The target is a DUF4258 domain-containing protein from Gammaproteobacteria, possibly a single domain of the full protein. Its site spans a helix with exposed acidic and hydrophobic side chains, the neighbouring strands, and the loops between them. The binder is a nanobody, numbered sequentially along its chain rather than by an antibody scheme. All structures here are models, and every effect on binding is predicted from them rather than measured.

Target sequence: MYSRHAQQRMQQRGISSQAVEWLLDFGHADYHRGREIFFWSRKSLARLAQQTSISHQQCQRLRRHYLVLDDGEIVTVGHRTTHFKRDRH

Starting nanobody, the first lead: QVQLVESGGGSVQPGESLRLSCQASGRNSGRLFMAWYRQAPGKQRELVARIQRNGATVYGDSAWGRFTISRDNTRNTVYLQMTSLNVEDTAVYYCNGIRILLSPEVILDSYWGRGTQVTVSS

Structure prediction before any mutation:
């Protein structure tokens, strides 16, 4: 079990396993220097909302989530800052 | 429990193409988040490509423009089509799968195949 650290972070930060699965399924991903960063853009979150029955409140909670993969392992799970920069993309 | 088996490696000359396959089997293996990695001698293992379940793809720096990842859900198989190969592509290519098990607690498992050797030499 390589992901025990990620599990601890999820619990400490209140990030559900469903939120992680959605990030991996639908999230926008960038790759830089050996790491993949999954996060929500407007487009990717809209796709999630189209394919699931999540509420507006759930979308607001999800939009700050991100995760990082390194060598096939989730090494970070967290929230972006509460003051979202609107120029991302 | 989950097995990943790579195939399709071999020796080729620069400019040639290869297609790698990775077949997943075992419980819940159809729900894996699948990727190809590679490791050249003396180097760290690096992402080549990932395919998300919605079909979106992520490519590592070495693969841009020359490699394509694809999926055949009926065979539970992920492919890496490699074209315009050069000597720097010589590596062991590994299939990776991430499984998330929900309830009662989250389990995050990472699975690796044994790898398939790709050798490009003139």
């Amino acid at each position: 079990m390589y992901s025990r650290h990620a599990q601890q972070r999820m619990q400490q930060r209140g990030i559900s396993s469903q939120a992680v699965e959605w990030l991996l399924d639908f999230g926008h991903a960038d790759y830089h220097r050996g790491r993949e960063i999954f996060f929500w853009s407007r487009k990717s979150l809209a796709r999630l909302a189209q394919q699931t029955s999540i509420s507006h409140q759930q979308c607001q909670r999800l939009r700050r989530h991100y995760l990082v993969l390194d060598d096939g392992e989730i090494v970070t799970v967290g929230h972006r800052t509460t003051h979202f920069k609107r120029d991302r993309h | 429990q989950v097995q990943l088996v790579e195939s399709g490696g071999g020796s080729v000359q620069p400019g040639e193409s290869l297609r790698l396959s990775c077949q997943a089997s075992g419980r819940n293996s159809g729900r894996l988040f699948m990727a190809w990695y590679r490791q050249a001698p003396g180097k760290q293992r690096e992402l080549v490509a990932r395919i998300q379940r919605n079909g979106a793809t992520v490519y590592g720096d070495s693969a841009w423009g020359r490699f394509t990842i694809s999926r055949d859900n009926t065979r539970n198989t992920v492919y890496l089509q490699m074209t315009s190969l050069n000597v720097e592509d010589t590596a062991v290519y590994y299939c990776n799968g991430i499984r998330i098990l929900l309830s009662p607690e989250v389990i995050l498992d990472s699975y690796w195949g044994r790898g398939t050797q790709v050798t490009v030499s003139s």

Q: What happens with R50F, in the binder's CDR2?

A: The variant ranks lower than the current lead and is dropped. R50 forms a salt bridge with target E36 and rests against L69. Phenylalanine keeps L69 and meets F38 but loses E36, suggesting that hydrophobic contact cannot replace the charge pair.

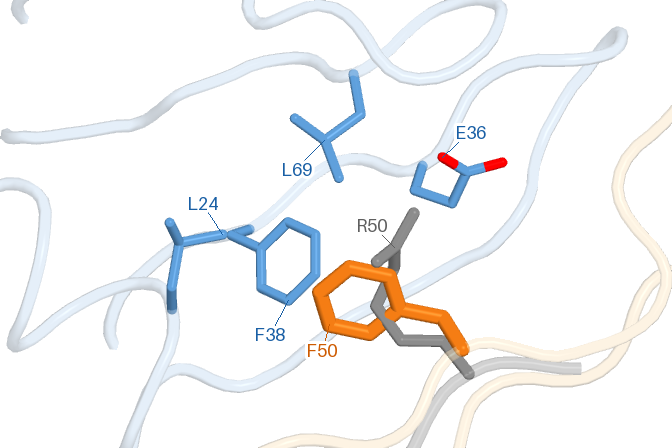
R50F beside target L24, E36, F38 and L69, with the old side chain gray, the new one orange and the target's residues blue. Dashes in these pictures mark polar contacts in a single prediction; some don't hold up in repeat predictions, and the text doesn't count them.

Q: How does N54K, also in CDR2, fare?

A: Its rank is about the same, so N54 stays. Asparagine hydrogen-bonds to the backbone of target D25 and touches F26. Lysine lies against both, losing that bond without forming a salt bridge.

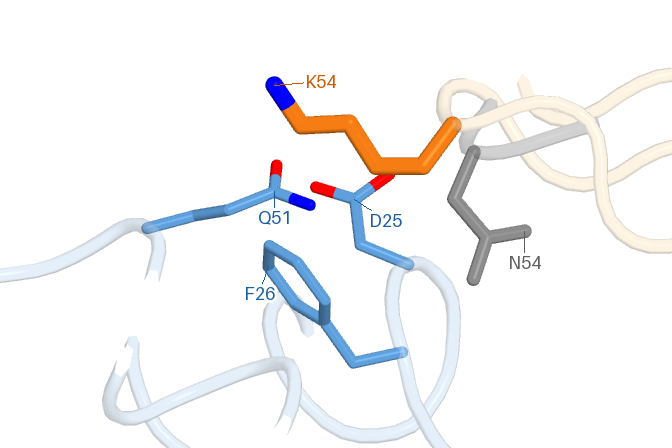
N54K with target D25, F26 and Q51.

Q: What does V58L do in CDR2?

A: It ranks higher and becomes the current lead. Valine only grazes target A29, Y31 and E36, whereas leucine settles against them and D30. The longer hydrophobic side chain probably fills space along the strands that valine leaves open.

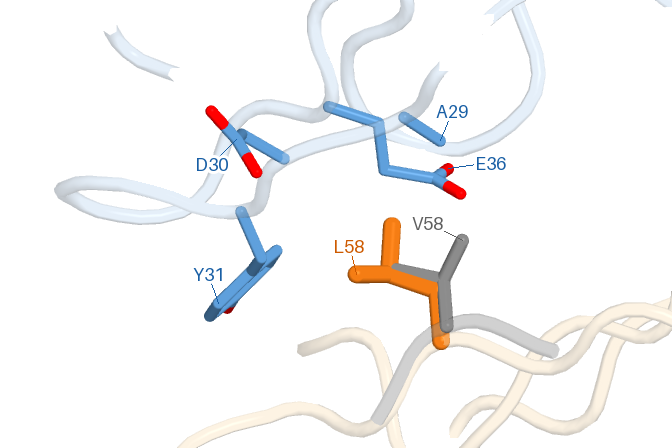
V58L with target A29, D30, Y31 and E36.

Q: What if the current lead takes N54D?

A: The ranking holds steady, and the mutation is not kept. Aspartate gains a salt bridge with target R47 and contact with F26, but loses the hydrogen bond to the D25 backbone. A few contacts elsewhere also fade, so gains and losses may cancel.

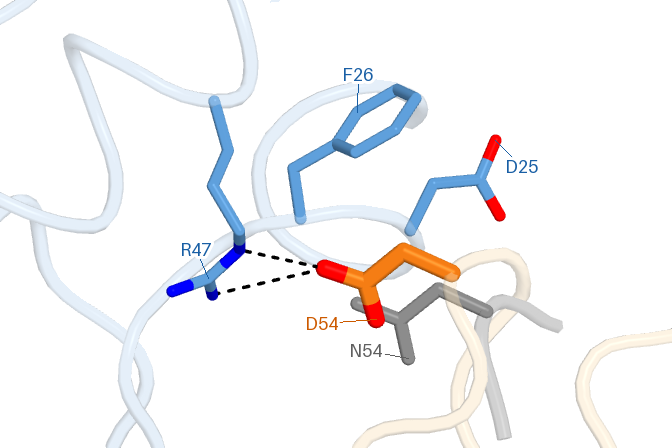
N54D with target D25, F26 and R47.

Q: What comes of R53G in CDR2?

A: This variant ranks higher and takes over as the current lead. Arginine's salt bridges with target E21 and D25 disappear. Instead, the glycine backbone hydrogen-bonds to D25, and binder N54 now bonds with D25 backbone to backbone while touching F26. Glycine's small size and flexibility may let the loop fit the end of the helix better, outweighing the lost charge pairs.

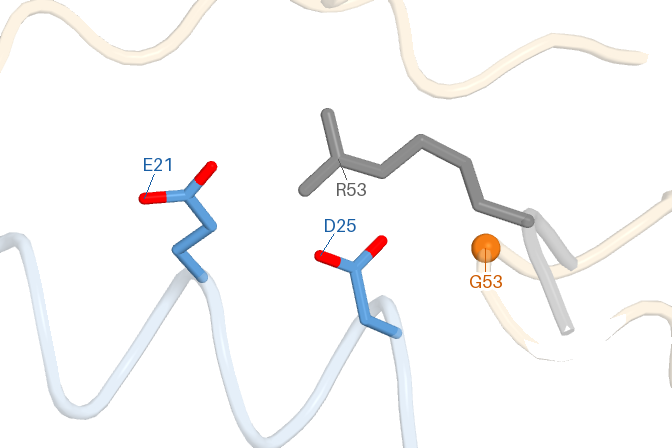
R53G with target E21 and D25.

Q: How does L101A, in CDR3, compare?

A: It ranks level with the current lead, which stays. Leucine has no lasting contact with the target and alanine merely brushes target S17, so there seems little to lose.

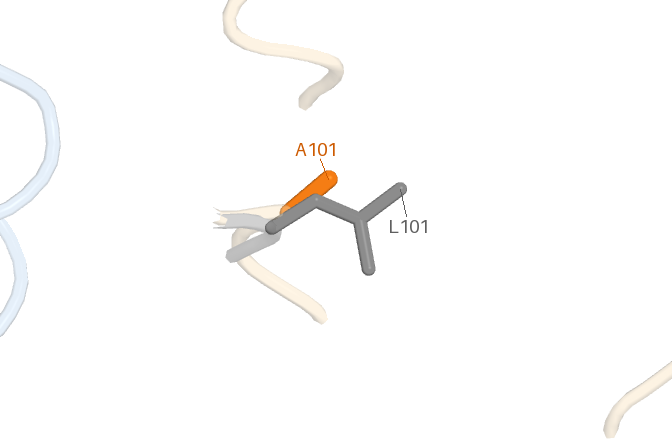
L101A, with no target residue close enough to be drawn.

Q: What does N54D do with glycine beside it?

A: Again the rank hardly moves, and N54 remains. Aspartate preserves the backbone bond with target D25 and the F26 contact, adding contact with D25 and a salt bridge to R47. The contacts do not explain why these additions bring no gain.

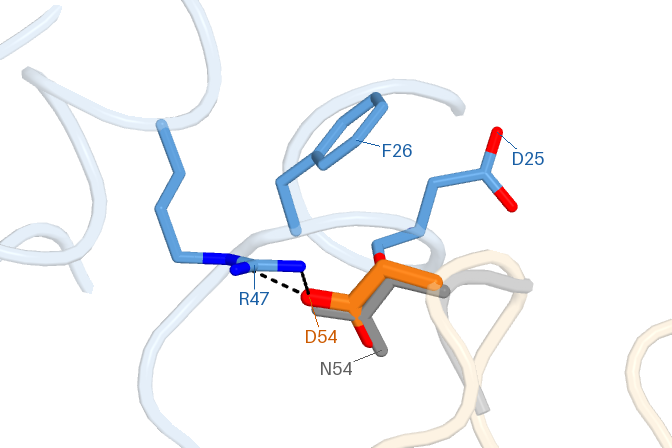
N54D with target D25, F26 and R47.

Q: What about L101F?

A: The variant ranks about the same and is set aside. Where leucine makes no steady contact, the ring only skims target S17. With small and large replacements both neutral, this position appears peripheral.

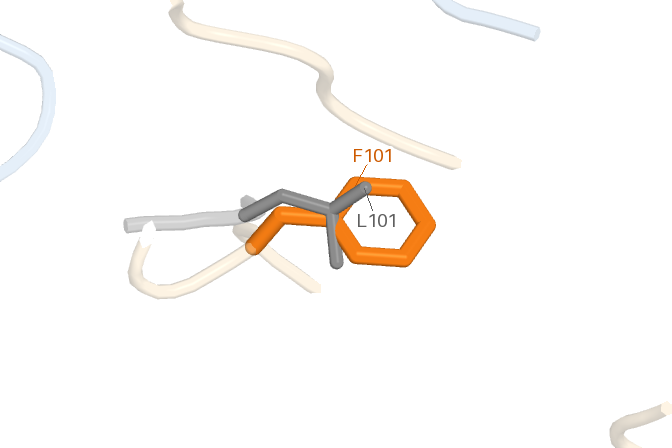
L101F, with no target residue near enough to draw.

Q: Where does G53S land?

A: Lower than the current lead, so glycine stays. Serine hydrogen-bonds to target D25, but the bond from glycine's backbone goes, as does the backbone pairing of binder N54 with D25. Since glycine outranks both serine and arginine, even a small side chain may disturb the loop's fit.

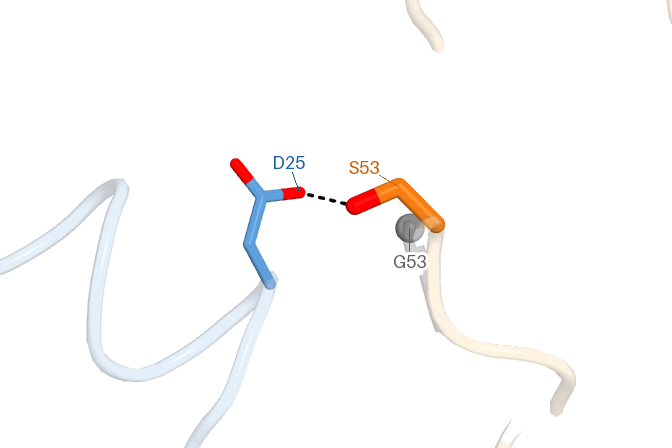
G53S with target D25.

Q: What is the effect of S103N in CDR3?

A: The rank is essentially unchanged, and the current lead stands. Neither polar side chain engages the target consistently. A salt bridge appears between binder R31 and target D25, with no evident benefit.

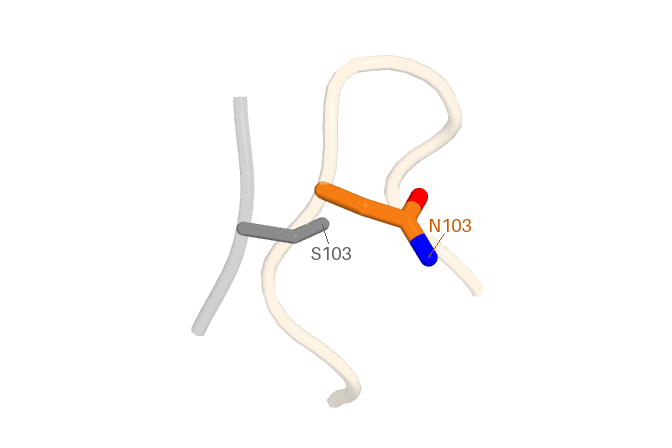
S103N, with no target residue close enough to be shown.

Q: How does L108Q, in CDR3, turn out?

A: It ranks higher and is carried forward as the current lead. Leucine simply leans on target I74. Glutamine keeps that contact, reaches E73 and hydrogen-bonds to the I74 backbone. Exposed strand backbone offers polar partners that leucine's side chain cannot use, which plausibly explains the gain.

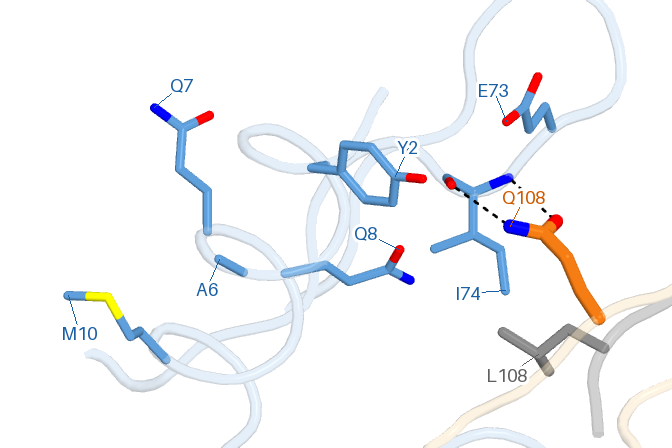
L108Q with target Y2, A6, Q7, Q8, M10, E73 and I74.

Q: What follows from N96D, at the base of CDR3?

A: The variant ranks far lower and is discarded. Asparagine sits just within reach of target G72, but with aspartate the complex has no reliable modelled arrangement, so new contacts cannot be read. One possibility is that a negative charge is poorly tolerated near the target's acidic D71 and E73.

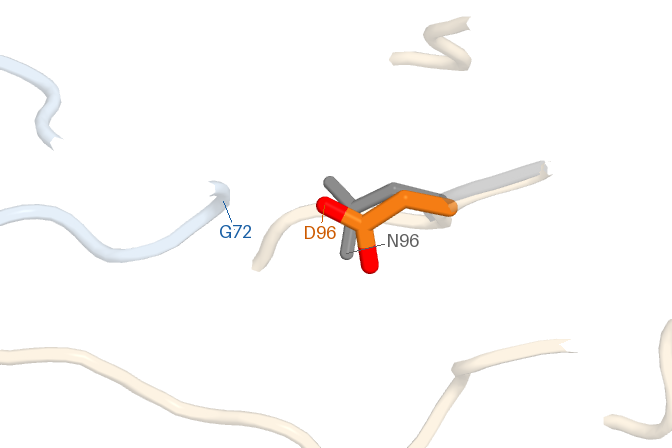
N96D, laid onto the earlier design's pose, with target G72.

Q: What does Y59W bring to CDR2?

A: No real change in rank, so Y59 stays. Both aromatic side chains only graze target Y31, and the larger ring apparently finds no extra surface to cover.

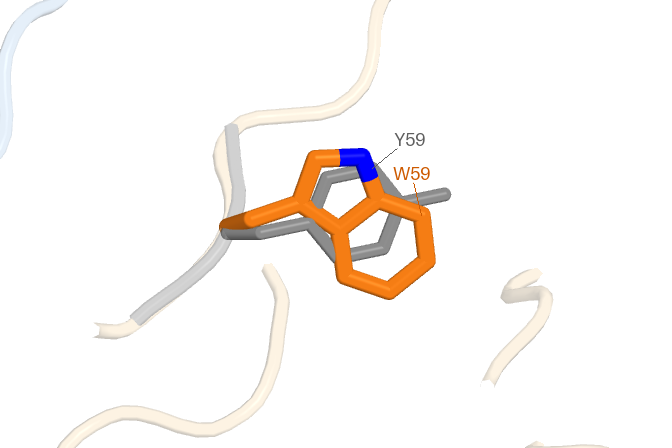
Y59W, with no target residue near enough to be drawn.

Q: How does L102I fare in CDR3?

A: It ranks alongside the current lead and is not adopted. Both isomers make only glancing contact with target S17, so their branching probably matters little.

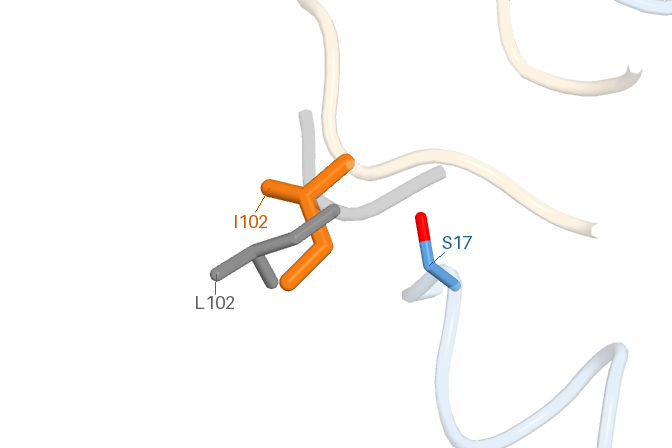
L102I with target S17.

Q: What happens with I98H in CDR3?

A: The rank falls far lower, and I98 is retained. Isoleucine nestles against target L69 and G72. Histidine stays by G72 and hydrogen-bonds to its backbone, but loses L69, as does binder R50. A polar ring seems a poor substitute on this hydrophobic patch, even with a new hydrogen bond.

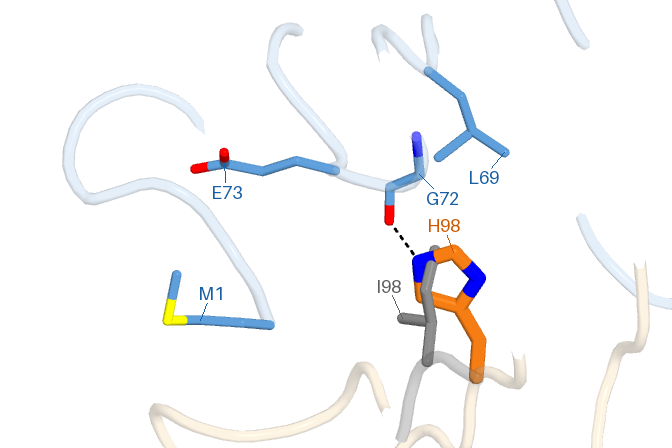
I98H with target M1, L69, G72 and E73.

Q: And S110Q, further along CDR3?

A: This variant ties with the current lead, near enough, and is left behind. Serine's hydrogen bond to the backbone of target G72 gives way to glutamine's contact with E73, apparently an even trade.

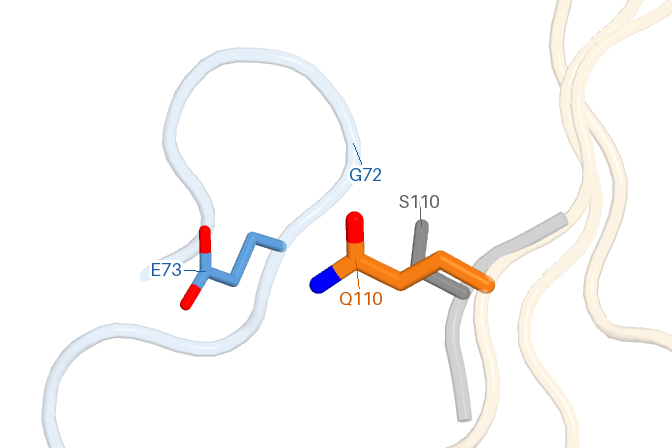
S110Q with target G72 and E73.

Q: What does F33Y do in CDR1?

A: It ranks about the same, so F33 stays. Phenylalanine rests on target L24; tyrosine does too, while also reaching E21 and hydrogen-bonding to D25. Binder I98 loses its contact with target L69, which may offset those gains.

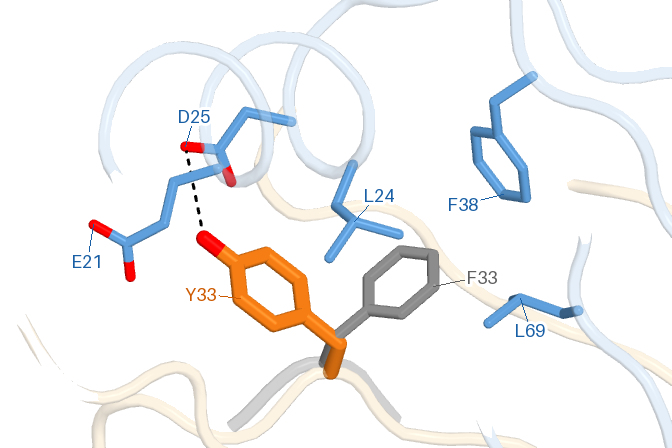
F33Y with target E21, L24, D25, F38 and L69.

Q: How does E105P, in CDR3, compare?

A: The ranking shows no clear shift, and E105 is kept. Glutamate has no steady target partner, and proline just brushes target Q12. Binder S103 gains contacts with target I15, S16 and S17, hinting at a reshaped loop, but without a predicted advantage.

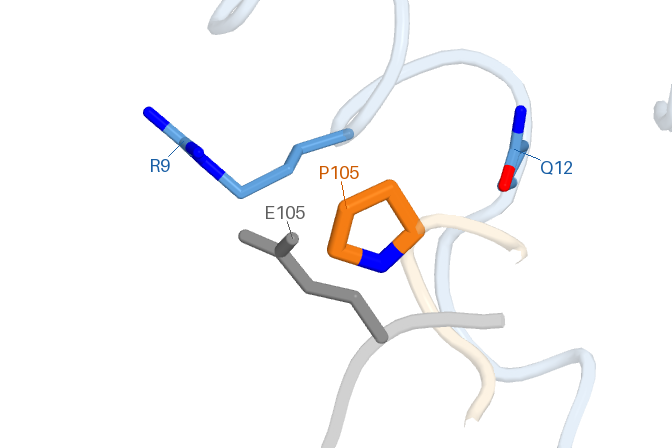
E105P with target R9 and Q12.

The best design overall carries V58L, R53G and L108Q. It ranks far higher than the start, and its predicted interface is confident.

Final sequence: QVQLVESGGGSVQPGESLRLSCQASGRNSGRLFMAWYRQAPGKQRELVARIQGNGATLYGDSAWGRFTISRDNTRNTVYLQMTSLNVEDTAVYYCNGIRILLSPEVIQDSYWGRGTQVTVSS

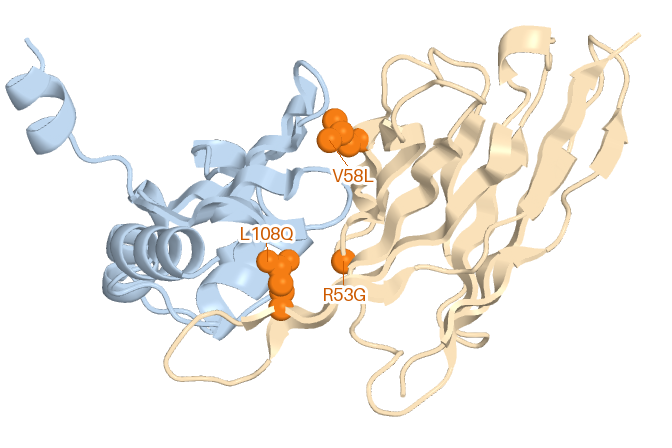
The final complex, with the target pale blue, the binder pale orange and the side chains that differ from the start as orange spheres.

Against this target, the predictions favor hydrophobic coverage combined with hydrogen bonds to exposed backbone. In the binder's CDR2, they favor arginine at 50 to pair with target E36, glycine at 53 beside target D25, and leucine at 58 across target A29 to Y31. In CDR3, they favor hydrophobic isoleucine at 98 against target L69, neutral asparagine at 96, and glutamine at 108 to bond with the target's I74 backbone.

Binder F33 and I100 cover the helix around target L24, and binder Q52 bonds to the backbone of target L24 and G27. Framework residues Y37, R45 and W112 hold the target's D71–G72 loop, while binder L47 and D61 meet target Y31. Of these supporting positions only 33 is varied, and it accepts either aromatic residue tried.

Binder positions 54, 59, 101, 102, 103, 105 and 110 tolerate the substitutions tried without improving. The predictions argue most strongly against aspartate at 96 and histidine at 98, and also against phenylalanine at 50 and serine or arginine at 53. An added salt bridge or hydrogen bond does not by itself improve predicted binding here, and it appears to help most when the surrounding fit is preserved.